A binder to the DUF4259 domain-containing protein from Longimicrobium sp. faces a mixed surface, where short aliphatic side chains and prolines lie among many acidic residues. It has to bury the nonpolar groups while leaving the charged ones either solvated or paired. The binder here is a nanobody, numbered sequentially rather than by an antibody scheme. All structures, and all verdicts on whether a mutation helps or hurts binding, come from computation rather than measurement.

Target: MGAWGAGSFDNDDAVDWLADLEHARDLAPIDAAFATVTGEGEPGEPEASVAIAAAEVVAAIDGRPLADLPGEIVDWMASARLQPDPGLTERARAAVQRVRSSSGLKVLWGEGDPAEWYGHIDDLLGRLG

Starting nanobody: QVQLQESGGGLVQPGGSLRLSCAASGRTISDVMVSWFRQAPGKEREFVAVALGSGDSKFYADSVQGRFTVSRDDAKNTVYLQMNSLKPEDTAVYYCAILVRNDDGGTEQYWGQGTQVTVSA

Predicted starting complex, target first:
Amino acid sequence: MGAWGAGSFDNDDAVDWLADLEHARDLAPIDAAFATVTGEGEPGEPEASVAIAAAEVVAAIDGRPLADLPGEIVDWMASARLQPDPGLTERARAAVQRVRSSSGLKVLWGEGDPAEWYGHIDDLLGRLG
Amino acid sequence: QVQLQESGGGLVQPGGSLRLSCAASGRTISDVMVSWFRQAPGKEREFVAVALGSGDSKFYADSVQGRFTVSRDDAKNTVYLQMNSLKPEDTAVYYCAILVRNDDGGTEQYWGQGTQVTVSA
């Protein structure tokens, strides 16, 4: 039940994290996700997957959602009382760039067709401005 | 079928104001994420503003913060973009878009056809 594709939500870790996001009343789960990949040490596959999912939420808040964004995120954004956070998009970009350059996800997809995964990641980076 | 129609564009002098409308049919949008984008000639489409829904969260691009305001009129199924202190740099075709949850649990994004805003002396 690990991952079934290279897309941001094609894995159990991202989907499980969405359940946590649905209960959140602020941006804390998103910032927590970024913190797990921006410290010392190479991020593992689970932390990297969650960071990518959290970055997709930031892109959606910025008006540039993934084309098939999970509906749970749309529901959460519509009901949550979110405050502007001027550094959030920069933290999202940093997290995604870290996952792209050094992570368990990079290792995983480097064994298959890495062009597809890098295509998804670079599309996300473009949507983060 | 969901349809969006922008209106309210036109020619205005620098420092002037315009209010754009995004009227929806085929779906109620009172609690739906509605975004505004603009595209100037020869440039890529860029984000302007978003209203996230019933939680009343609103976000704006840095270039329009403090000058533009998004609002809703639920009775008319319409979202507005109030544009004040307009500058020549605001000249563009303005589009609204919505992001909605579909029956399969996923999402879809719908776009209007755009309305022209021209700011010149």
């Amino acid at each position: 039940m690990g991952a079934w594709g290279a897309g941001s939500f094609d894995n159990d870790d991202a989907v499980d994290w969405l359940a946590d996001l649905e209960h959140a009343r602020d941006l804390a789960p998103i910032d927590a996700a970024f913190a797990t990949v921006t410290g010392e040490g190479e991020p593992g596959e689970p932390e990297a997957s969650v960071a990518i999912a959290a970055a997709e939420v930031v892109a959606a808040i910025d008006g540039r959602p993934l084309a098939d964004l999970p509906g749970e995120i749309v529901d959460w954004m519509a009901s949550a009382r979110l405050q502007p956070d001027p550094g959030l998009t920069e933290r999202a970009r940093a997290a995604v760039q870290r996952v792209r350059s050094s992570s368990g996800l990079k290792v995983l997809w480097g064994e298959g067709d890495p062009a597809e995964w890098y295509g998804h990641i670079d599309d996300l980076l473009g949507r983060l401005g | 079928q969901v349809q969006l129609q922008e209106s309210g564009g036109g020619l205005v002098q620098p420092g002037g104001s315009l209010r754009l409308s995004c009227a929806a049919s085929g779906r109620t949008i009172s609690d739906v994420m509605v975004s505004w984008f603009r595209q100037a000639p020869g440039k890529e489409r860029e984000f302007v503003a978003v209203a996230l829904g019933s939680g009343d969260s609103k976000f704006y691009a840095d270039s329009v913060q403090g000058r533009f305001t998004v609002s809703r009129d639920d009775a008319k199924n319409t979202v507005y973009l109030q544009m004040n202190s307009l500058k020549p740099e605001d000249t563009a075709v303005y589009y609204c878009a919505i992001l909605v949850r579909n029956d399969d649990g996923g999402t879809e994004q719908y776009w209007g056809q755009g309305t022209q805003v021209t700011v010149s002396a």

Each variant is compared with the parent sequence, the best design up to that point. The first parent is the starting nanobody, which cannot be placed reliably on the target.

## Variant 1

M33F/S54A is predicted to impair binding. It puts an aromatic ring in CDR1 and removes a hydroxyl from CDR2. Neither parent nor variant settles into a dependable position, so contacts cannot explain the difference.

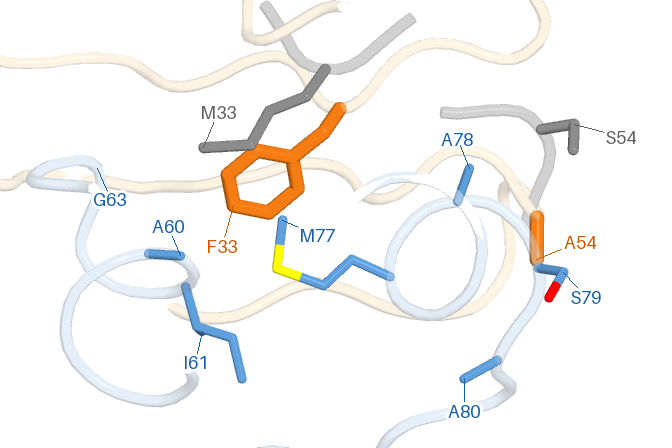
M33F/S54A near target Ile61, Met77 and Ala78, with old side chains in gray, new ones in orange and target residues in blue. Only one of the repeated predictions is pictured each time, with dashes for its possible hydrogen bonds; some don't hold up in repeat predictions, and the text doesn't count them.

## Variant 2

Predicted binding is weaker with S57R/L99H. CDR2 gains a long cation, and CDR3 trades an aliphatic side chain for a polar ring. The binding mode remains unresolved, and both mutations are dropped.

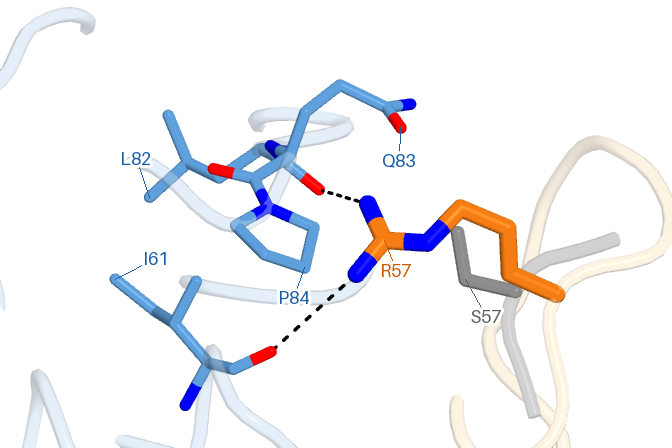
S57R near target Ile61, Leu82 and Pro84, with the old binder overlaid on the new pose.

## Variant 3

M33F/F59L/L99W/T107N is predicted to bind more weakly. Despite changes in all three loops, including added aromatic bulk at binder positions 33 and 99, no trustworthy interface emerges.

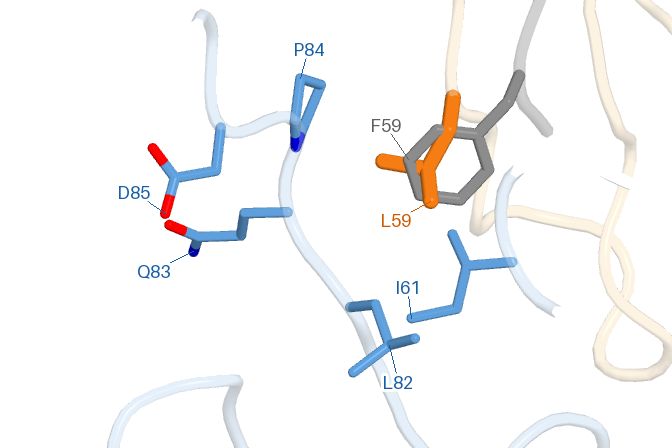
F59L beside target Ile61 and Leu82 through Asp85.

## Variant 4

R101N/Q109L is predicted to destabilize the complex. CDR3 loses a positive charge and an amide gives way to leucine. Losing a cation could matter against an acidic protein, but the placement is too uncertain to tell.

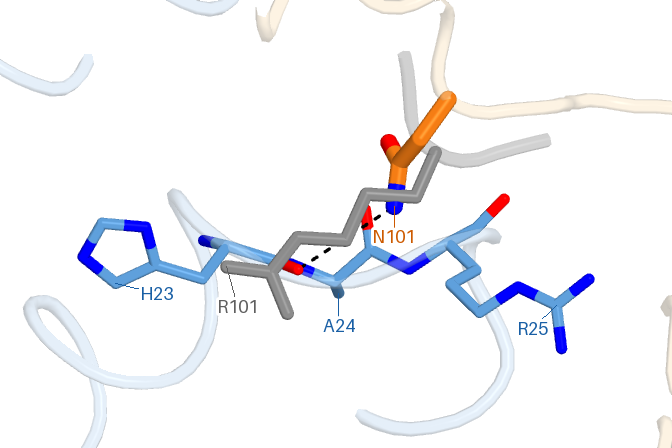
R101N near target His23, Ala24 and Arg25, with the old binder overlaid on the new pose.

## Variant 5

With R101S/G105Y, predicted binding is weaker. The same arginine is removed, and a flexible CDR3 glycine acquires a large ring. Again there are no reliable contacts to interpret.

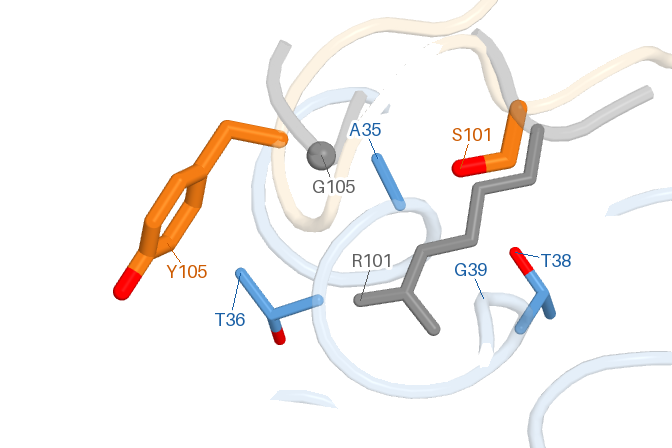
R101S/G105Y near target Ala35, Thr36 and Thr38, with the old binder overlaid on the new pose.

## Variant 6

L52F/R101W is predicted to impair binding. Its new aromatics in CDR2 and CDR3 yield no defined complex. All three replacements of binder Arg101 so far remove the charge and fare worse, though each comes with a second mutation.

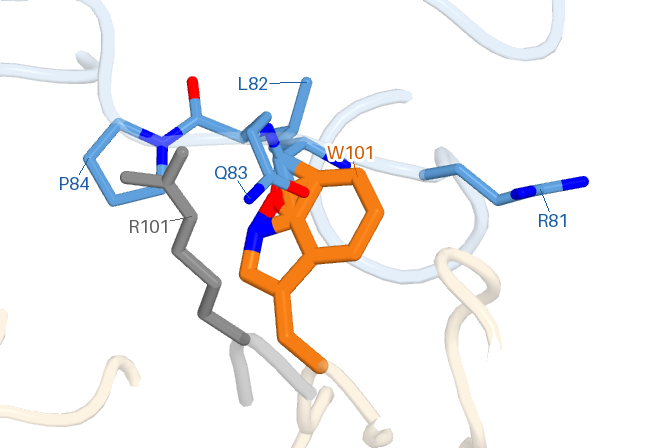
R101W near target Arg81 through Pro84, with the old binder overlaid on the new pose.

## Variant 7

L52V/S57R is predicted to bind more weakly. Shortening one CDR2 side chain and charging another leaves the orientation unsettled, so the starting nanobody remains the parent sequence.

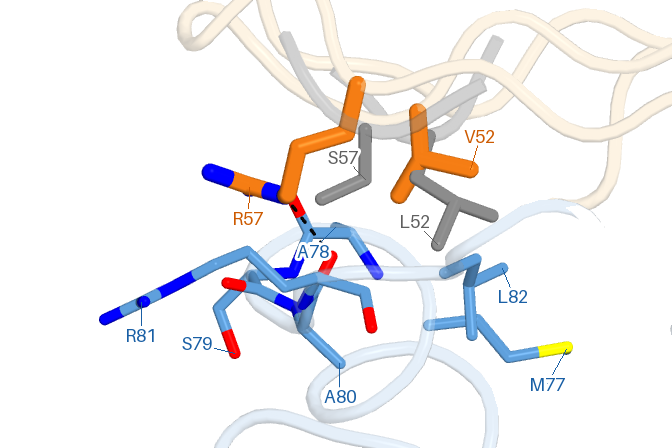
L52V/S57R near target Met77 through Leu82, with the old binder overlaid on the new pose.

## Variant 8

G55N/T107G is predicted to improve binding greatly, and becomes the parent sequence. A defined complex appears, in which Gly107 of CDR3 forms a main-chain hydrogen bond with the backbone of target Leu69. Asn55 in CDR2 makes no persistent contact. Removing the branched threonine plausibly lets the two backbones approach, although the mutations are not tested separately.

In this complex, binder Met33 rests against target Ala60 and Met77, and binder Arg101 pairs with target Asp75.

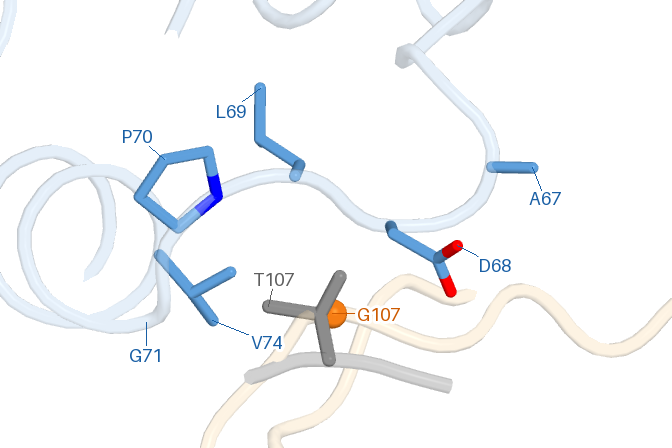
T107G beside target Asp68, Leu69 and Pro70.

## Variant 9

M33L/E108R is predicted to destabilize the complex severely, and the defined binding mode disappears. Branched leucine replaces the flexible methionine that lay against target Ala60 and Met77, while the charge reversal affects a CDR3 glutamate with no lasting contact. These contacts do not establish which change is responsible, and the pair is not kept.

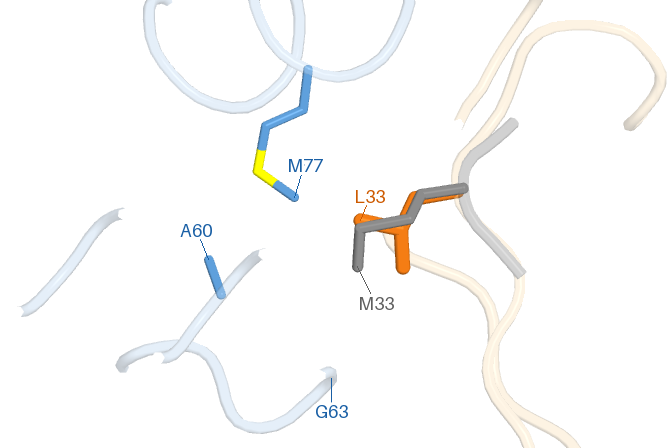
M33L near target Ala60, Gly63 and Met77.

## Variant 10

Predicted binding is stronger with L52I/S54P/R101K/G106K, and all four mutations carry forward. In CDR2, Ile52 meets target Met77, where leucine met Leu82, and Pro54 only grazes target Ala78, as serine did. In CDR3, Lys101 retains arginine's contact with target Gly71 and its salt bridge to Asp75. Lys106 lies against target Asp68, whereas glycine merely brushed Leu69 and Gly71.

An extra cation beside an acidic loop and a proline-stiffened CDR2 could both help, but their shares cannot be separated.

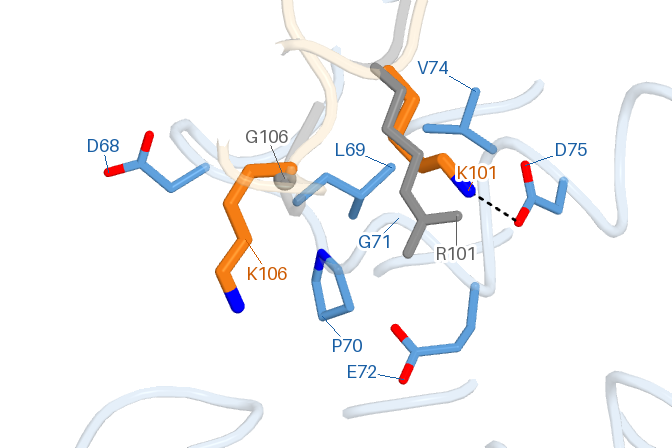
R101K/G106K beside target Asp68, Gly71 and Asp75.

## Variant 11

D31N/S57Y is predicted to bind more tightly and becomes the parent sequence. Binder Ser57 touched target Leu82 and hydrogen-bonded to its backbone. Tyrosine gives up that bond but spreads across Leu82, Gln83 and Pro84, a stretch whose leucine and proline suit a broad ring. In CDR1, Asn31 sits more fully against target Ala78 than aspartate did, perhaps because a neutral amide is easier to bury.

The interface shifts around them: binder Met33 and Phe47 reach target Gly63, while binder Phe37 leaves it and binder Phe59 leaves target Leu82.

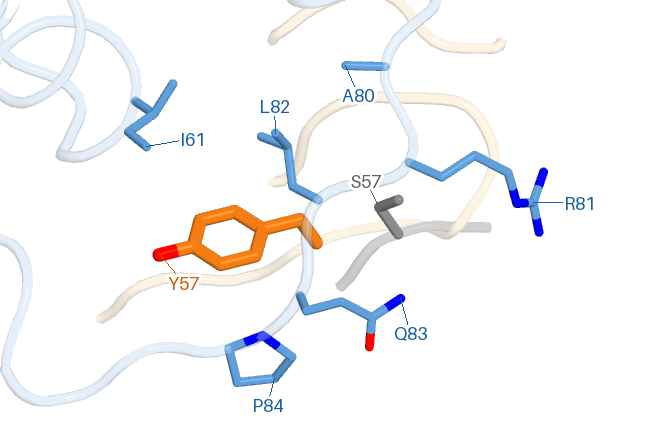
S57Y beside target Leu82, Gln83 and Pro84.

## Variant 12

N31D/N55H/Y57R is predicted to bind far more weakly and is discarded. Binder Asp31 again only skims target Ala78. In the parent, binder Asn55 has come to touch target Arg81 and hydrogen-bond to the Leu82 backbone, and histidine keeps neither interaction.

Binder Arg57 bonds to the backbone of target Ala80 and still touches Leu82, but it loses Gln83 and Pro84 and lies against the like-charged Arg81. Repulsion and the lost ring contacts probably contribute, even though binder Phe59 moves onto the vacated residues.

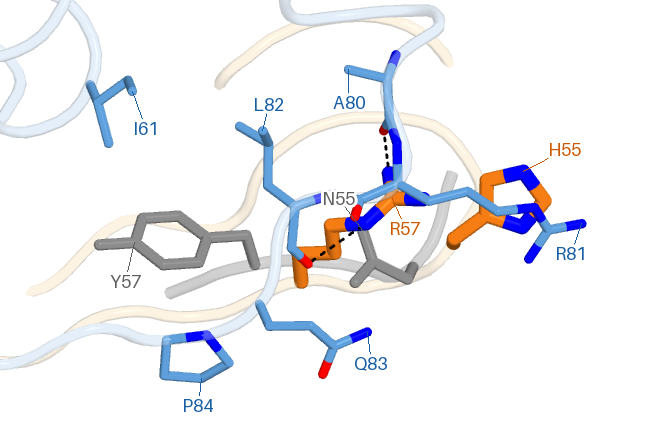
N55H/Y57R near target Arg81, Leu82 and Pro84.

## Variant 13

M33L/N102L leaves predicted binding essentially unchanged, and the parent sequence stays. Binder Leu33 keeps methionine's contact with target Met77 and exchanges Gly63 and Pro65 for Ile61, apparently an even trade of nonpolar surface. Position 102 in CDR3 stays clear of the target with either residue. Leucine at 33 is therefore tolerated in this background.

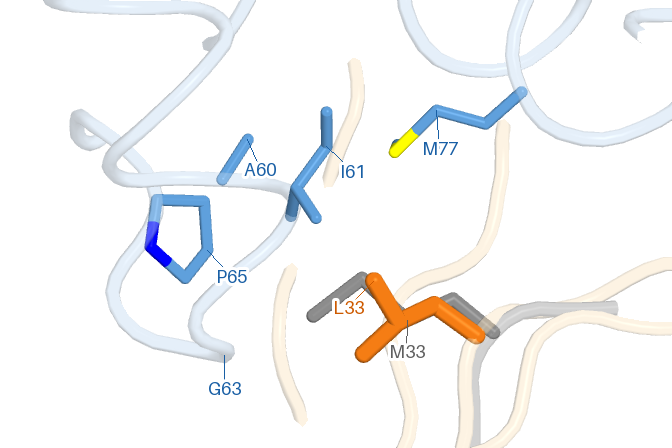
M33L among target Ile61, Gly63, Pro65 and Met77.

## Variant 14

V50K/F59L is predicted to impair binding and is not retained. Binder Val50 touched target Gly63, while lysine reaches Ile61, hydrogen-bonds to its backbone and forms a salt bridge with Asp62. However, binder Leu59 loses phenylalanine's contact with Asp62, and framework Phe47 comes away from target Asp62 and Gly63. The new ion pair may not repay the lost aromatic packing and the cost of desolvating a lysine.

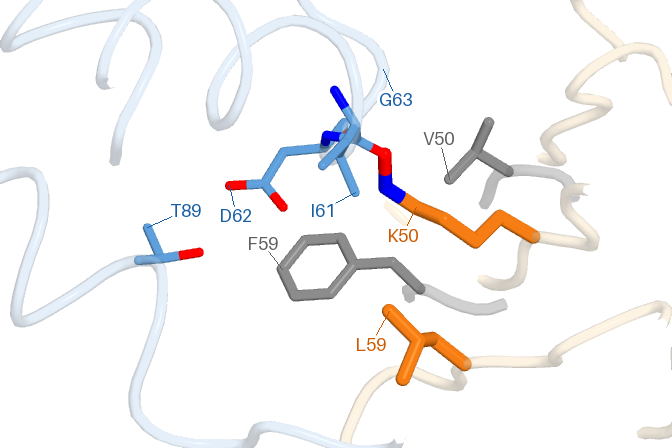
V50K/F59L near target Ile61, Asp62 and Gly63.

## Variant 15

Predicted binding is much weaker with I29V/Y57N/K106I/G107N, and the nanobody can no longer be placed reliably. Binder Ile29 had no stable contact, but the other three positions did. The variant removes the ring over target Leu82 to Pro84, the lysine beside Asp68 and the glycine bonded to Leu69. Any of these losses could matter, and the parent is kept.

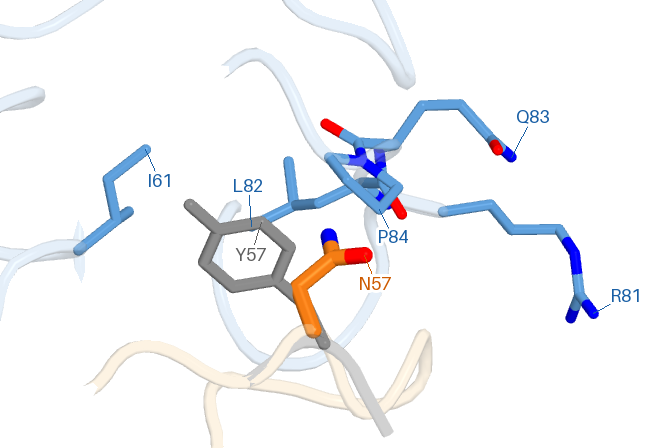
Y57N near target Leu82, Gln83 and Pro84, with the variant overlaid on the earlier design's pose.

## Variant 16

N31I/N55E/G107F is predicted to impair binding severely, again leaving no defined complex and no new parent. It replaces the amide against target Ala78 and the amide bonded to the Leu82 backbone, and it puts a ring where CDR3 meets target Leu69. Both replacements of binder Gly107 now coincide with loss of the binding mode. This suggests a need for glycine's small size or backbone freedom, though neither is isolated.

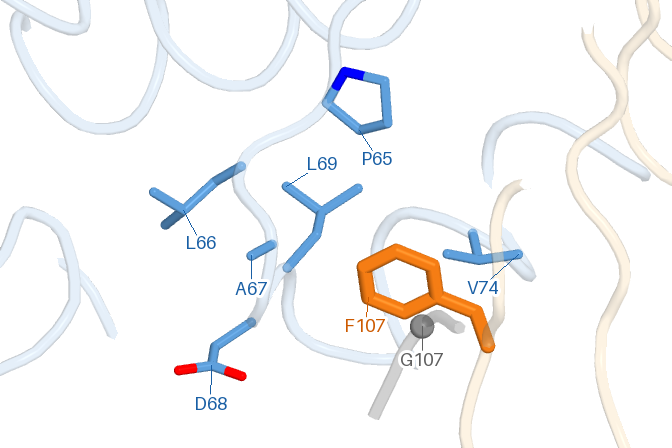
G107F near target Pro65, Asp68 and Leu69.

## Variant 17

V50F/G53K/N55V/V100L is predicted to bind far more weakly and is set aside. Binder Phe50 contacts target Ile61 and Asp62 instead of Gly63. Binder Lys53 brushes only Ala78, where glycine also lay near Met77 and Ala80. Binder Val55 touches target Arg81 and Leu82 but lacks asparagine's hydrogen bond, and Leu100, like valine, hardly reaches target Val74.

Binder Asn31, Ile52 and Pro54 each lose a contact too, suggesting that added bulk displaces CDR2 and its neighbors.

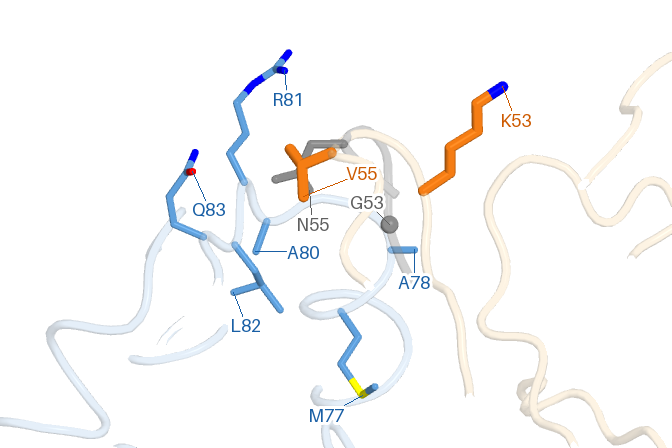
G53K/N55V near target Ala78, Arg81 and Leu82.

## Variant 18

V32A/M33L/E108R is predicted to stabilize the complex, and all three mutations are kept. Binder Arg108 forms a salt bridge with target Asp68, where glutamate made no lasting contact and carried the same charge as that aspartate. Binder Leu33 again settles against target Ile61 and Met77, and position 32 remains off the interface. Binder Asn55 gains a hydrogen bond to the Met77 backbone, while Phe47 leaves target Asp62 and Gly63.

Since M33L was part of a neutral variant, the salt bridge is the likeliest benefit, though an indirect effect of Ala32 is possible. M33L/E108R fared very badly in variant 9, so its effect evidently depends on the surrounding sequence.

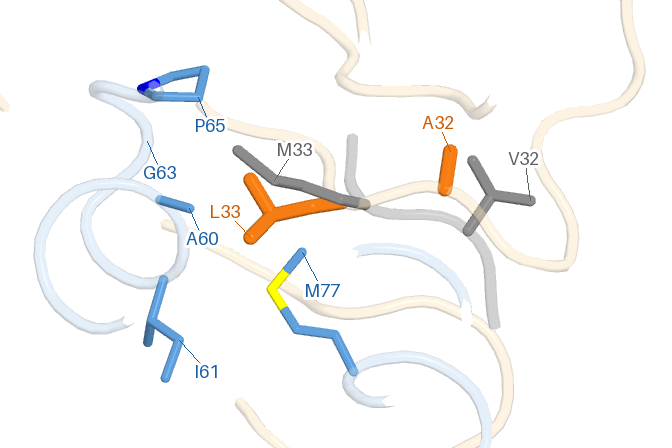
V32A/M33L near target Ile61, Pro65 and Met77.

## What the target wants

Variant 18 is the best design overall, with a confidently modelled interface and far stronger predicted binding than the starting nanobody.

Final nanobody: QVQLQESGGGLVQPGGSLRLSCAASGRTISNALVSWFRQAPGKEREFVAVAIGPNDYKFYADSVQGRFTVSRDDAKNTVYLQMNSLKPEDTAVYYCAILVKNDDGKGRQYWGQGTQVTVSA

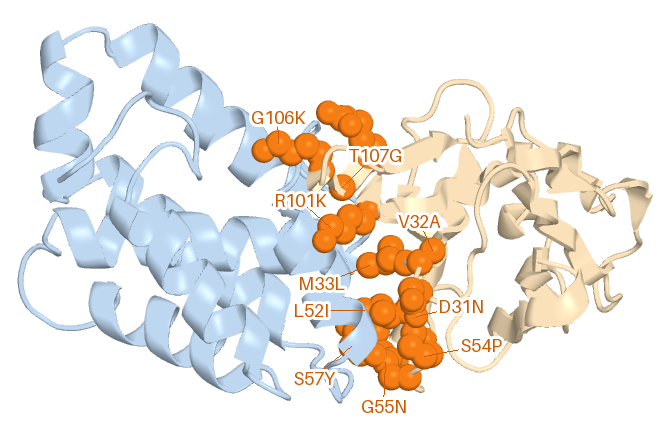
The final complex, with the target in pale blue, the binder in pale orange and side chains that differ from the start as orange spheres.

The predictions favor a CDR3 that combines backbone pairing with positive charge. Binder Gly105 and Gly107 make main-chain hydrogen bonds with target Gly71 and Leu69, and Gln109 bonds to the Gly63 backbone. Binder Lys101 pairs with target Asp75, as arginine also can, while Arg108 pairs with Asp68 and Lys106 lies alongside that aspartate.

The nonpolar surface calls for medium aliphatic side chains: binder Leu33 against target Ile61 and Met77, Ile52 against Met77, and Leu99 against Pro65 and Val74. An aromatic ring at binder position 57 covers target Ile61 and Leu82 to Pro84. Around target Ala78, the predictions favor compact, neutral residues, with binder Asn31 and Pro54 touching it and Asn55 bonding to the backbone of Met77 and Ala80.

With the caveat that mutations always came in groups, the predictions argue against a side chain at binder position 107, larger residues at 50 and 53, and loss of the amide at 55. They also disfavor placing cations indiscriminately on this acidic target, particularly at binder position 57, beside target Arg81.